The starting design is an antibody Fv that sits across a helix and the following loop of its target, a carrier domain-containing protein from Orrella dioscoreae. The heavy chain (HC) covers the helix, while the light chain (LC) mainly follows the loop.

Target sequence: MPASAADTTTLTSVLQEEIAAALGVPHAALQEPDTRTLRERGLTSLQAIRVQYRVEERSGVQLGLADLLDASDLPALAQRLAGAPTPALPLQE

Starting design: VH: QVQLVQSGAEVKKPGASVKVSCKAFGYTLTINAMHWVRQAPGQGLEWVGWILPLLELFRYAQKFQGRVTMTRDTSISTAYMELSRLRSDDTAVYYCARSNPLLGGAFDSWGQGTMVTVSS VL: DIQMTQSPSSVSASVGDRVTIACQASQYVRDNLNWYQQRPGKAPQLLIYKASTLHSGVPSRFSGSGSGTDFTLTINSLQPEDFATYYCQQNFRSPRTFGGGTKLEIK

Folding the sequences together gives this model.
């Protein structure tokens, strides 16, 4: 399934909100560029599991635990979760 | 060792409700969702939904919305699935299954199953 | 909903044979693909998770491969206890969905 901008944007917001809640930081802190992984920013495995379930409840998408902990770019993570790596090919008919 | 023990077989008439229990032994109530999966006689597996007891989160498959309720009683380590307005095509074995987020959400422990027969 | 298609629906084989079972997802599921074994009259049991990782206690004659939409379960050198029904299952999106199953019968 190809990713749409609306699907990725919505999932990015859900990720930012749930991660911010888990870390106890303002939502805006997750919108700023950061080169550190979420693990390096202090997200524990238990917090990541909580984020995983909350994101699935809200979006229907199951996060990979390692993908979440090792992420530093939440829009890029959202793009991968929305299925962006499998773009639709133009049909030649 | 996690062990899931389900309530016994049920015979119901159409229109009735059934409530299946799933008691956990050796289960830690922190991170594992309980899933329910059914299997009609001679058929494949069909996911019904999940409940995460500690966070009171749940999600049901669309076809069961409005007819299924998943609950729990943490004091006795028991999950429940209630299915209402039963039809003959609800006849199936109903399994509880624990998902393990450390195993990518795979169902690493299953109950023995509860046969629910709906007959007129 | 992501539909999971298994093939073949059944296969007859002898002890010692090598069997492959295919599973195809209707949408991208990355590597979030599990395999379960169900012996007659028993609950399913986890064999493989994340497409290729063997669950604890599963013999090494089982292997899984694939990513995206196309997945394979391989059983090398079948044993008598392997005659069962095998199901693939995606857990990338809700609802979780299973393949239709592949029944492995003794020839």
């Amino acid at each position: 399934m190809p990713a749409s901008a609306a699907d990725t944007t919505t999932l990015t917001s859900v990720l930012q909100e749930e991660i911010a809640a888990a870390l106890g930081v303002p939502h805006a802190a997750l919108q700023e560029p950061d080169t550190r992984t979420l693990r390096e920013r202090g997200l524990t495995s238990l917090q990541a599991i909580r984020v995983q379930y909350r994101v699935e409840e809200r979006s229907g998408v199951q996060l990979g635990l390692a993908d979440l902990l090792d992420a530093s770019d939440l829009p890029a993570l959202a793009q991968r979760l929305a299925g962006a790596p499998t773009p639709a090919l133009p049909l030649q008919e | 060792q996690v062990q899931l023990v389900q309530s016994g077989a049920e015979v119901k008439k159409p229109g009735a409700s059934v409530k299946v229990s799933c008691k956990a032994f050796g289960y830690t109530l922190t991170i594992n969702a309980m899933h329910w999966v059914r299997q009609a006689p001679g058929q494949g597996l069909e996911w019904v939904g999940w409940i995460l007891p500690l966070l009171e989160l749940f999600r049901y498959a669309q076809k069961f919305q409005g007819r299924v309720t998943m609950t729990r009683d943490t004091s006795i380590s028991t999950a429940y699935m209630e299915l209402s307005r039963l039809r003959s095509d609800d006849t199936a074995v109903y399994y509880c299954a624990r998902s393990n987020p450390l195993l990518g959400g795979a169902f690493d422990s299953w109950g023995q199953g509860t046969m629910v027969t709906v007959s007129s | 909903d992501i539909q999971m298609t298994q093939s073949p629906s059944s296969v007859s084989a002898s002890v010692g044979d090598r069997v492959t079972i295919a599973c195809q997802a209707s949408q991208y599921v990355r590597d979030n693909l599990n395999w379960y074994q169900q012996r007659p009259g028993k609950a399913p049991q986890l064999l493989i998770y994340k497409a290729s990782t063997l669950h604890s206690g599963v013999p090494s004659r089982f292997s899984g491969s694939g990513s995206g939409t196309d997945f394979t379960l391989t059983i090398n050198s079948l044993q008598p206890e392997d005659f069962a029904t095998y199901y693939c299952q995606q857990n990338f999106r809700s609802p979780r969905t299973f393949g239709g199953g592949t029944k492995l019968e003794i020839k």

Every structure described here is a computational estimate, as is every gain, loss or tie, and none is measured. Numbering runs sequentially along each chain. Binder residues carry the prefix HC or LC, and all others belong to the target.

On the helix, target Y53 is surrounded by HC A33, HC W50, HC L52 and HC L57, and it hydrogen-bonds to the backbones of HC I31 and HC A33. Nearby, HC I31 and HC P101 rest on target I49, and HC L55 lies against R50. Along the loop, LC F92 and LC S94 pair their backbones with those of target Q62 and G60. Salt bridges join LC R30 to D67 and LC R96 to E56.

Each variant is built on and compared with the reference, the best design so far, which at first is the starting design.

LC S94N, in CDR-L3, underperforms in silico by a wide margin. The serine hydrogen-bonds to target E56 while its backbone pairs with G60. The variant cannot be placed reliably on the target, so its contacts are unknown. One possibility is that the longer amide does not fit where the two backbones come so close. The serine stays.

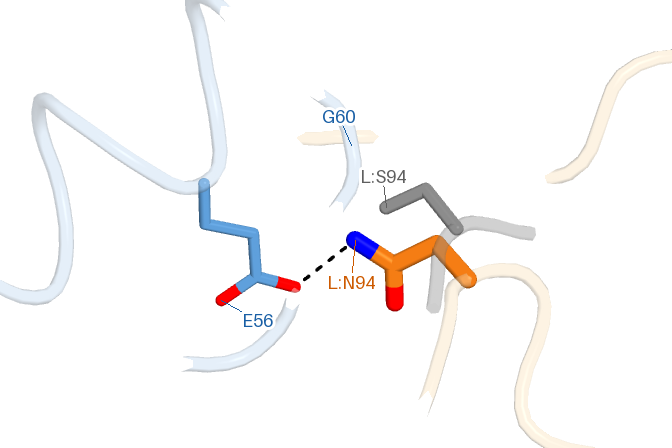
LC S94N near target E56 and G60, with the old side chain in gray, the new one in orange and target residues in blue. Only one of the repeated predictions is pictured each time, with dashes for its possible hydrogen bonds; the description keeps to bonds found in a majority of the models.

HC A33L/LC S94T is computed to be strongly unfavorable. In the reference, HC A33 of CDR-H1 nestles against target Y53, and LC S94 holds E56 and G60. Again no dependable pose emerges. Both swaps add bulk at close contacts, so crowding is plausible even though threonine keeps a hydroxyl, but neither can be blamed alone. Both are dropped.

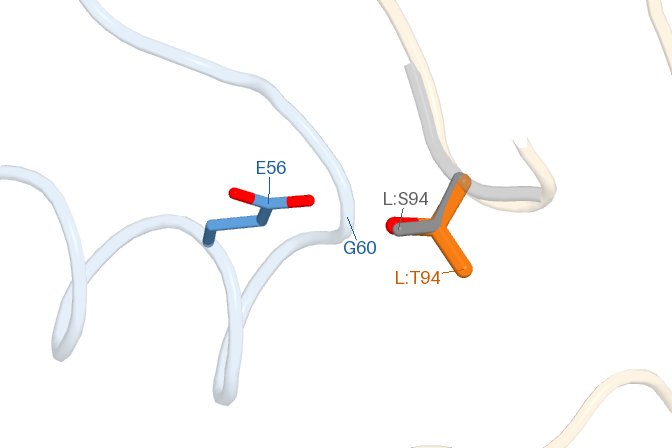
LC S94T near target E56 and G60, with the variant laid onto the earlier design's pose.

With HC L55E, in CDR-H2, predicted affinity increases. Leucine only leans on target R50, whereas glutamate forms salt bridges with R50 and R54, which lie a turn apart on the helix. A carboxylate probably suits this positive patch better than a hydrocarbon does. Elsewhere, LC R93 gains a hydrogen bond to the backbone of target A82. This variant becomes the reference.

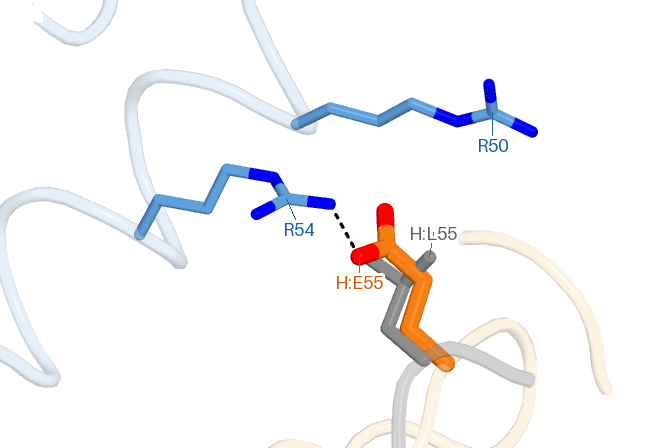
HC L55E beside target R50 and R54.

HC I31L, in CDR-H1, leaves predicted affinity essentially unchanged. Isoleucine touches target I49 and makes a backbone hydrogen bond to Y53, while leucine contacts L46 instead. The new hydrophobic contact may roughly repay what is lost. The reference keeps its isoleucine.

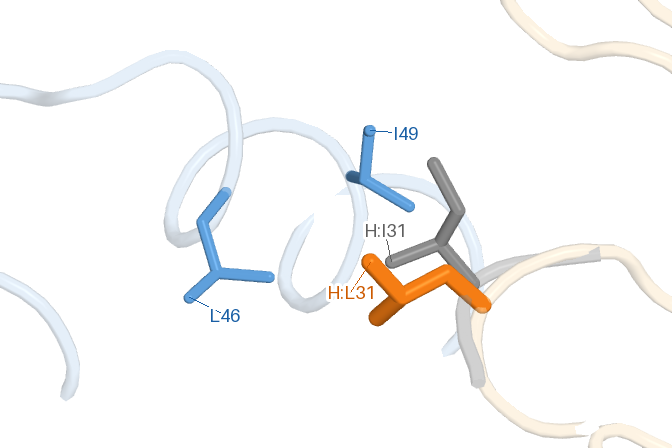
HC I31L with target L46 and I49.

LC N32Y, in CDR-L1, outperforms the reference in silico. Asparagine only grazes target Q62. Tyrosine lies against that residue and hydrogen-bonds to the backbone of G64, and the backbone of LC N91 gains a bond to Q62. The likely advantage is reach, since a ring tipped with a hydroxyl can span the gap and meet the loop's main chain. The swap is carried forward.

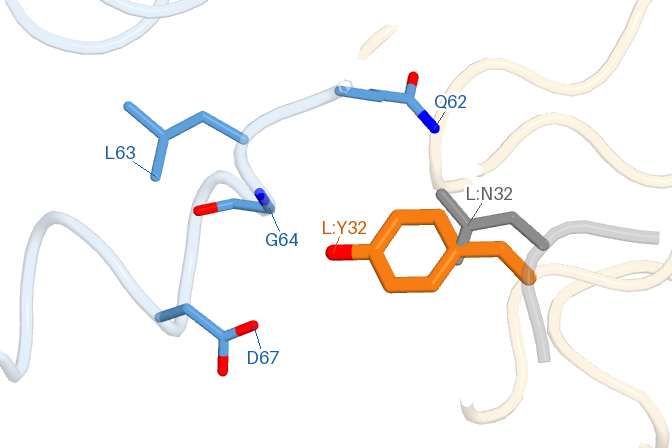
LC N32Y with target Q62, L63, G64 and D67.

For HC L52I/L102D, predicted affinity decreases sharply. In CDR-H2, isoleucine contacts target Y53 as leucine does. In CDR-H3, HC L102 only brushes L65, and the aspartate finds no lasting partner. The backbone hydrogen bonds from HC I31 to Y53 and from LC N91 to Q62 disappear, although HC I31 picks up L46 and HC R59 bonds to the backbone of E56.

These shifts hardly explain so large a drop. An unpaired charge near a hydrophobic residue may be costly, as may branching close to the backbone, but the swaps are not tested separately. Neither is kept.

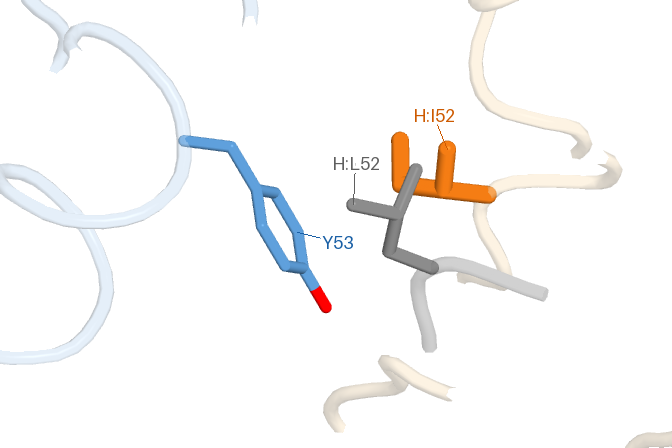
HC L52I next to target Y53.

HC G105N, in CDR-H3, is computed to be favorable. Glycine, with no side chain, scarcely meets target Q62, whereas asparagine hydrogen-bonds to both Q52 and Q62. Amides can donate and accept hydrogen bonds, which probably makes asparagine a good partner for these glutamines. LC F92 also gains contact with V61, while HC W50 loses a hydrogen bond to E56. This is the new reference.

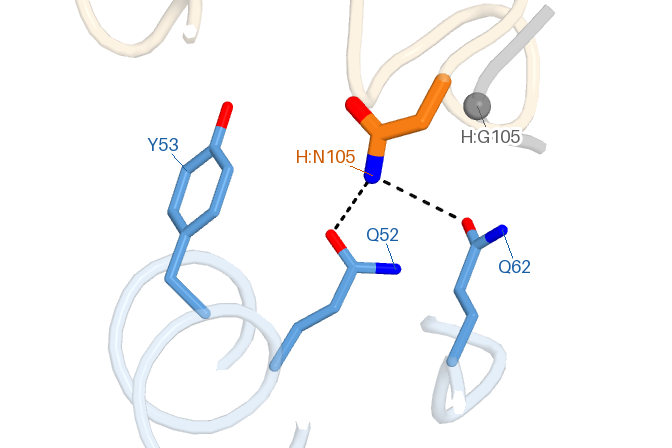
HC G105N among target Q52, Y53 and Q62.

HC W50Q, in CDR-H2, underperforms in silico. Tryptophan spreads across target Y53, E56 and E57, but glutamine makes only glancing contact with E56. HC L57 also loses its contacts with Y53 and R54, and LC R93 its bond to the backbone of L81. The broad indole appears both to cover the helix and to support neighboring side chains, and it is retained.

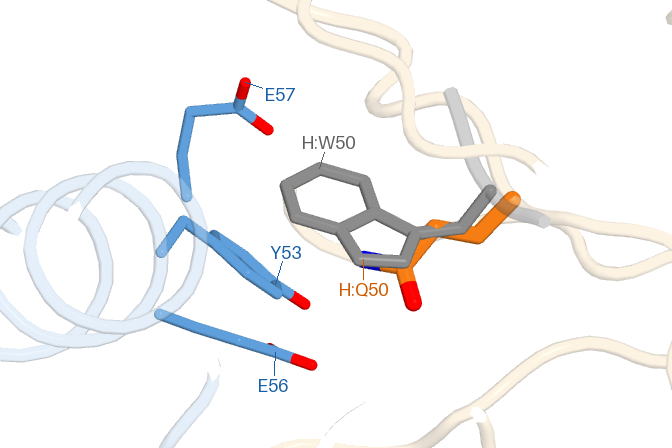
HC W50Q facing target Y53, E56 and E57.

Predicted affinity decreases with HC N105Y. The asparagine's hydrogen bonds to target Q52 and Q62 give way to packing against Q52, Y53 and Q62. Elsewhere, HC W50 bonds to E56, LC Y32 bonds to D67 and LC Y28 meets G83, while LC N91 lets go of Q62 and LC F92 of V61. The added contact apparently cannot make up for putting a bulky ring in a polar site. Asparagine stays.

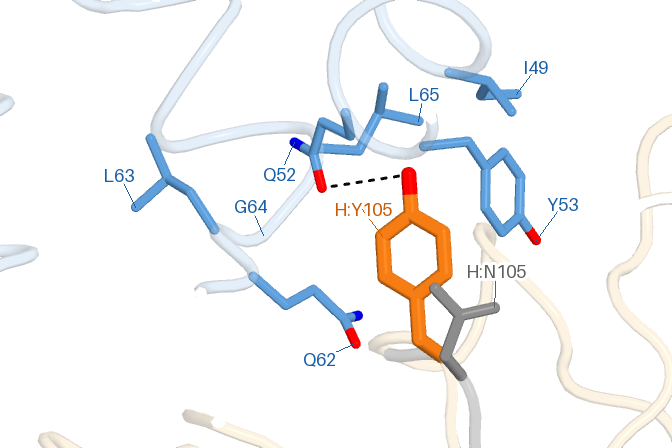
HC N105Y with the surrounding target residues, including Q52, Y53 and Q62.

HC N105S is computed to be about neutral. Serine keeps the hydrogen bond to target Q62 but not the one to Q52. As in the tyrosine variant, HC W50 and LC Y32 gain bonds to E56 and D67, and LC N91 and LC F92 lose their contacts with Q62 and V61. These shared shifts cannot explain the different outcomes, which suggests that a small, hydrogen-bonding side chain is what matters here. The reference is unchanged.

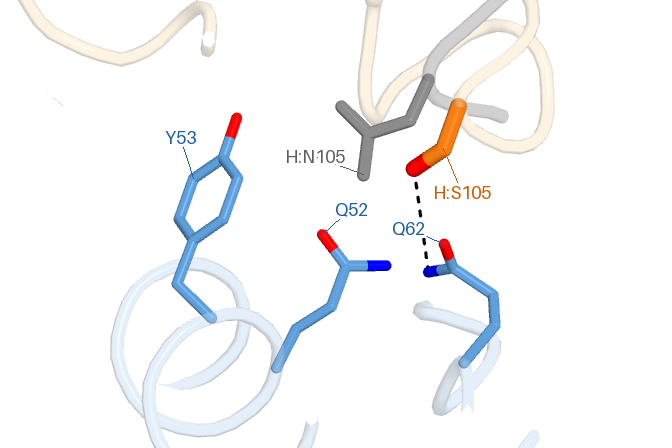
HC N105S with target Q52, Y53 and Q62.

HC L57Q, in CDR-H2, is computed to be unfavorable. Leucine rests on target Y53 and R54, whereas glutamine contacts E57 and hydrogen-bonds to it. HC R59 gains contact with E57 as HC W50 loses it, and LC R93 loses its bond to the L81 backbone. A polar contact that must compete with water is probably poor compensation for nonpolar cover on Y53. Leucine remains.

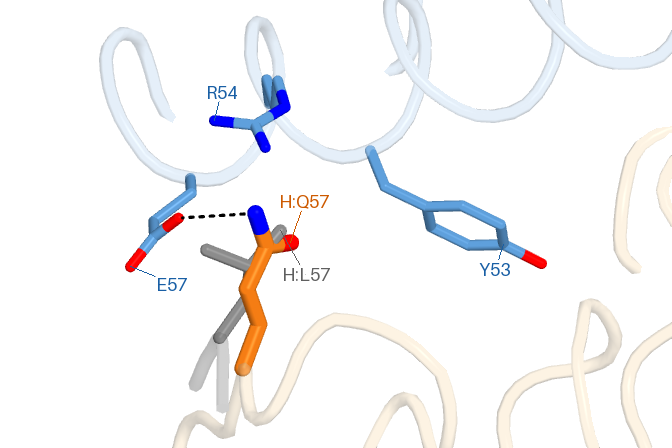
HC L57Q alongside target Y53, R54 and E57.

HC L52F/S99D outperforms the reference in silico. Where leucine touches only target Y53, phenylalanine reaches I49 and R50 too. In CDR-H3, serine hardly meets Y53, but aspartate presses against it and forms a hydrogen bond. HC L54 gains contact with R50, HC W50 bonds to E56, and HC R59 bonds to the E56 backbone. In exchange, HC I31 loses its hydrogen bond to Y53, and HC N105 and LC N91 lose theirs to Q62.

Wider coverage of the helix and an acceptor for the tyrosine hydroxyl are both plausible benefits, but their shares cannot be separated. The swaps enter the reference together.

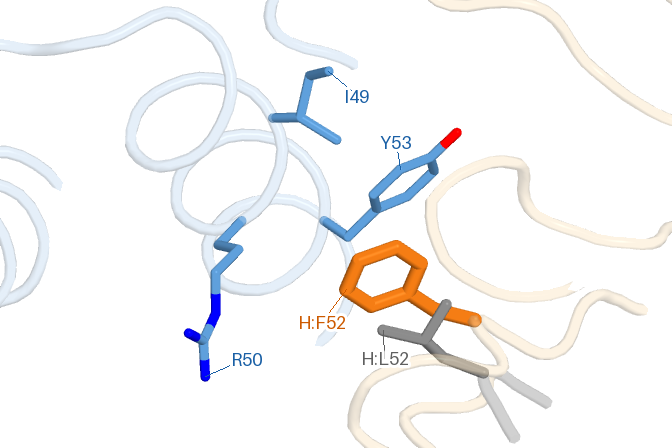
HC L52F with target I49, R50 and Y53.

LC R93F, in CDR-L3, performs on a par with the reference in silico. Arginine hydrogen-bonds to the backbones of target L81 and A82 at the end of a helix, while phenylalanine settles against V61. The polar and hydrophobic arrangements seem to be of similar worth, and arginine is kept.

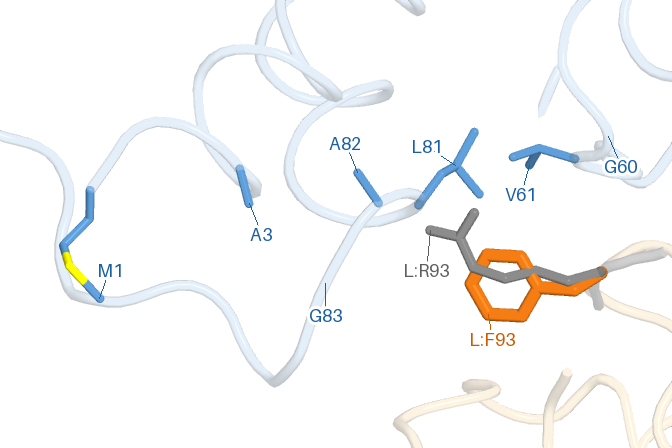
LC R93F with nearby target residues, including G60, V61, L81 and A82.

Predicted affinity hardly moves with LC R96N, also in CDR-L3. The salt bridge to target E56 vanishes, asparagine makes no persistent contact, and LC S94 loses its own bond to E56. The contacts do not explain this tolerance, though in general the cost of stripping water from charges can cancel much of a salt bridge's benefit. The swap is not adopted.

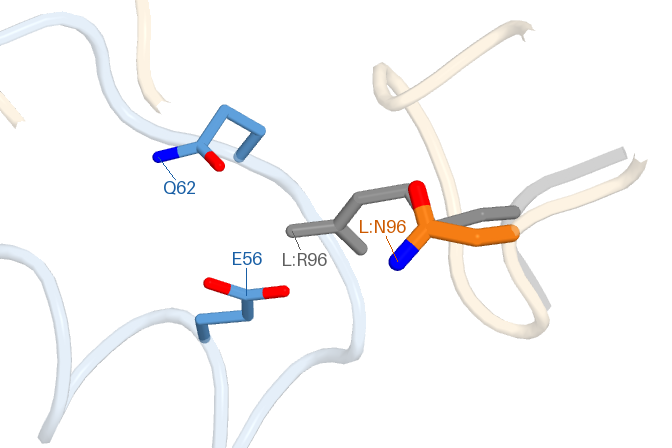
LC R96N near target E56 and Q62.

HC E55R/R59K, in CDR-H2, underperforms heavily in silico. The glutamate's salt bridges to target R50 and R54 are lost, and the arginine replacing it has no stable partner. HC R59 touches G60 and bonds to the backbone of E56, whereas lysine bonds to that of E57. HC F52 also loses contact with I49, and HC L54 with R50. Charge repulsion is the natural suspect and agrees with the HC L55E result, although the lysine may contribute. Both swaps are discarded.

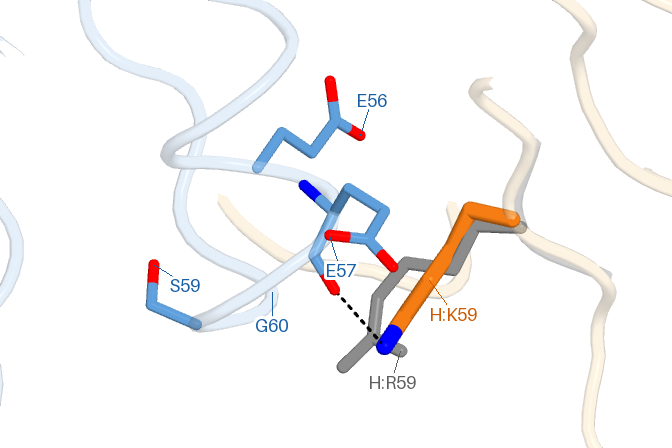
HC R59K with target E56, E57, S59 and G60.

HC I31F makes little difference to predicted affinity. Isoleucine lies on target I49, and phenylalanine contacts L46 and R50 instead. Taken with the earlier leucine variant, this suggests that the near end of the helix accommodates several hydrophobic shapes without preferring one. Isoleucine again stays.

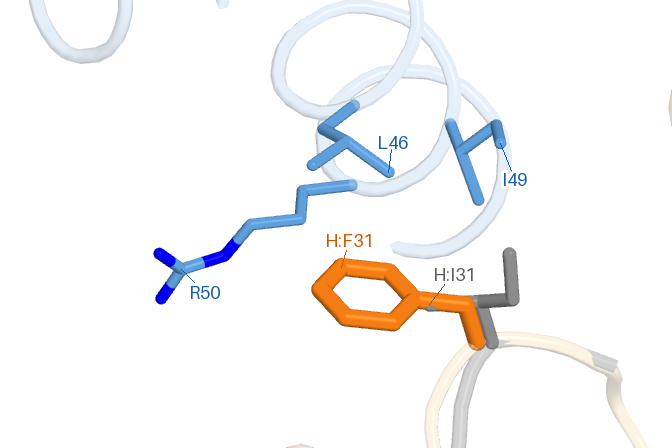
HC I31F beside target L46, I49 and R50.

HC F58R, in CDR-H2, is computed to be roughly neutral. Either residue only skims target E57, and the neighboring HC R59 loses its bond to the backbone of E56. So marginal a position presumably gives the target little chance to distinguish a ring from a charge. The reference stands.

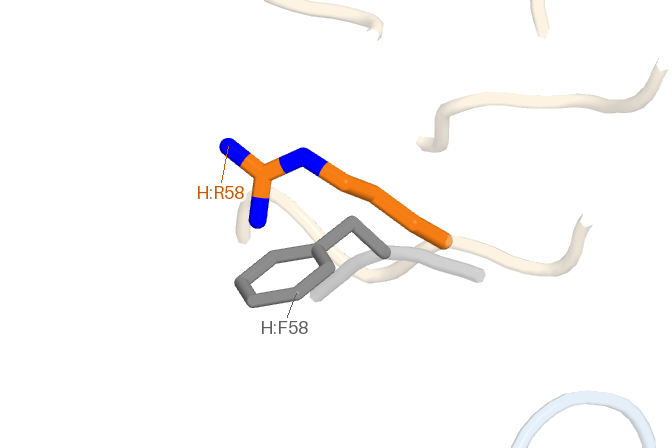
HC F58R, with no target residue close enough to be drawn.

The best design overall carries HC L52F/L55E/S99D/G105N and LC N32Y. It far outperforms the starting design in silico, and its interface is predicted with confidence.

Final design: VH: QVQLVQSGAEVKKPGASVKVSCKAFGYTLTINAMHWVRQAPGQGLEWVGWIFPLEELFRYAQKFQGRVTMTRDTSISTAYMELSRLRSDDTAVYYCARDNPLLGNAFDSWGQGTMVTVSS VL: DIQMTQSPSSVSASVGDRVTIACQASQYVRDYLNWYQQRPGKAPQLLIYKASTLHSGVPSRFSGSGSGTDFTLTINSLQPEDFATYYCQQNFRSPRTFGGGTKLEIK

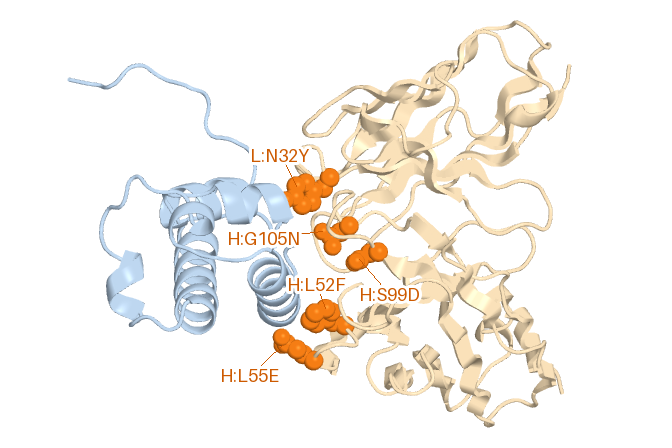
The final complex, with the target in pale blue, the binder in pale orange and the side chains that differ from the start as orange spheres.

The predictions favor a binder that encloses target Y53. That calls for a broad aromatic at HC 50 and a hydrophobic side chain at HC 57, with alanine retained at HC 33. Phenylalanine at HC 52 and aspartate at HC 99 are favored as a pair. Beside this cluster, target R50 and R54 are best met by an acid at HC 55.

Around target Q62, the predictions favor a small polar residue, asparagine or serine, at HC 105 and a tyrosine at LC 32 that reaches the G64 backbone. LC 92 and LC 94 pair with the loop's main chain, and serine is the preferred residue among those tried at LC 94. By contrast, HC 31, HC 58, LC 93 and LC 96 tolerate the swaps tested.

The choices computed to be unfavorable, and so best avoided, are glutamine at HC 50 or HC 57, tyrosine at HC 105 and asparagine at LC 94. On the less direct evidence of paired swaps, the predictions also discourage added bulk at HC 33 and LC 94, isoleucine at HC 52 combined with aspartate at HC 102, and a positive charge at HC 55 facing the target's arginines.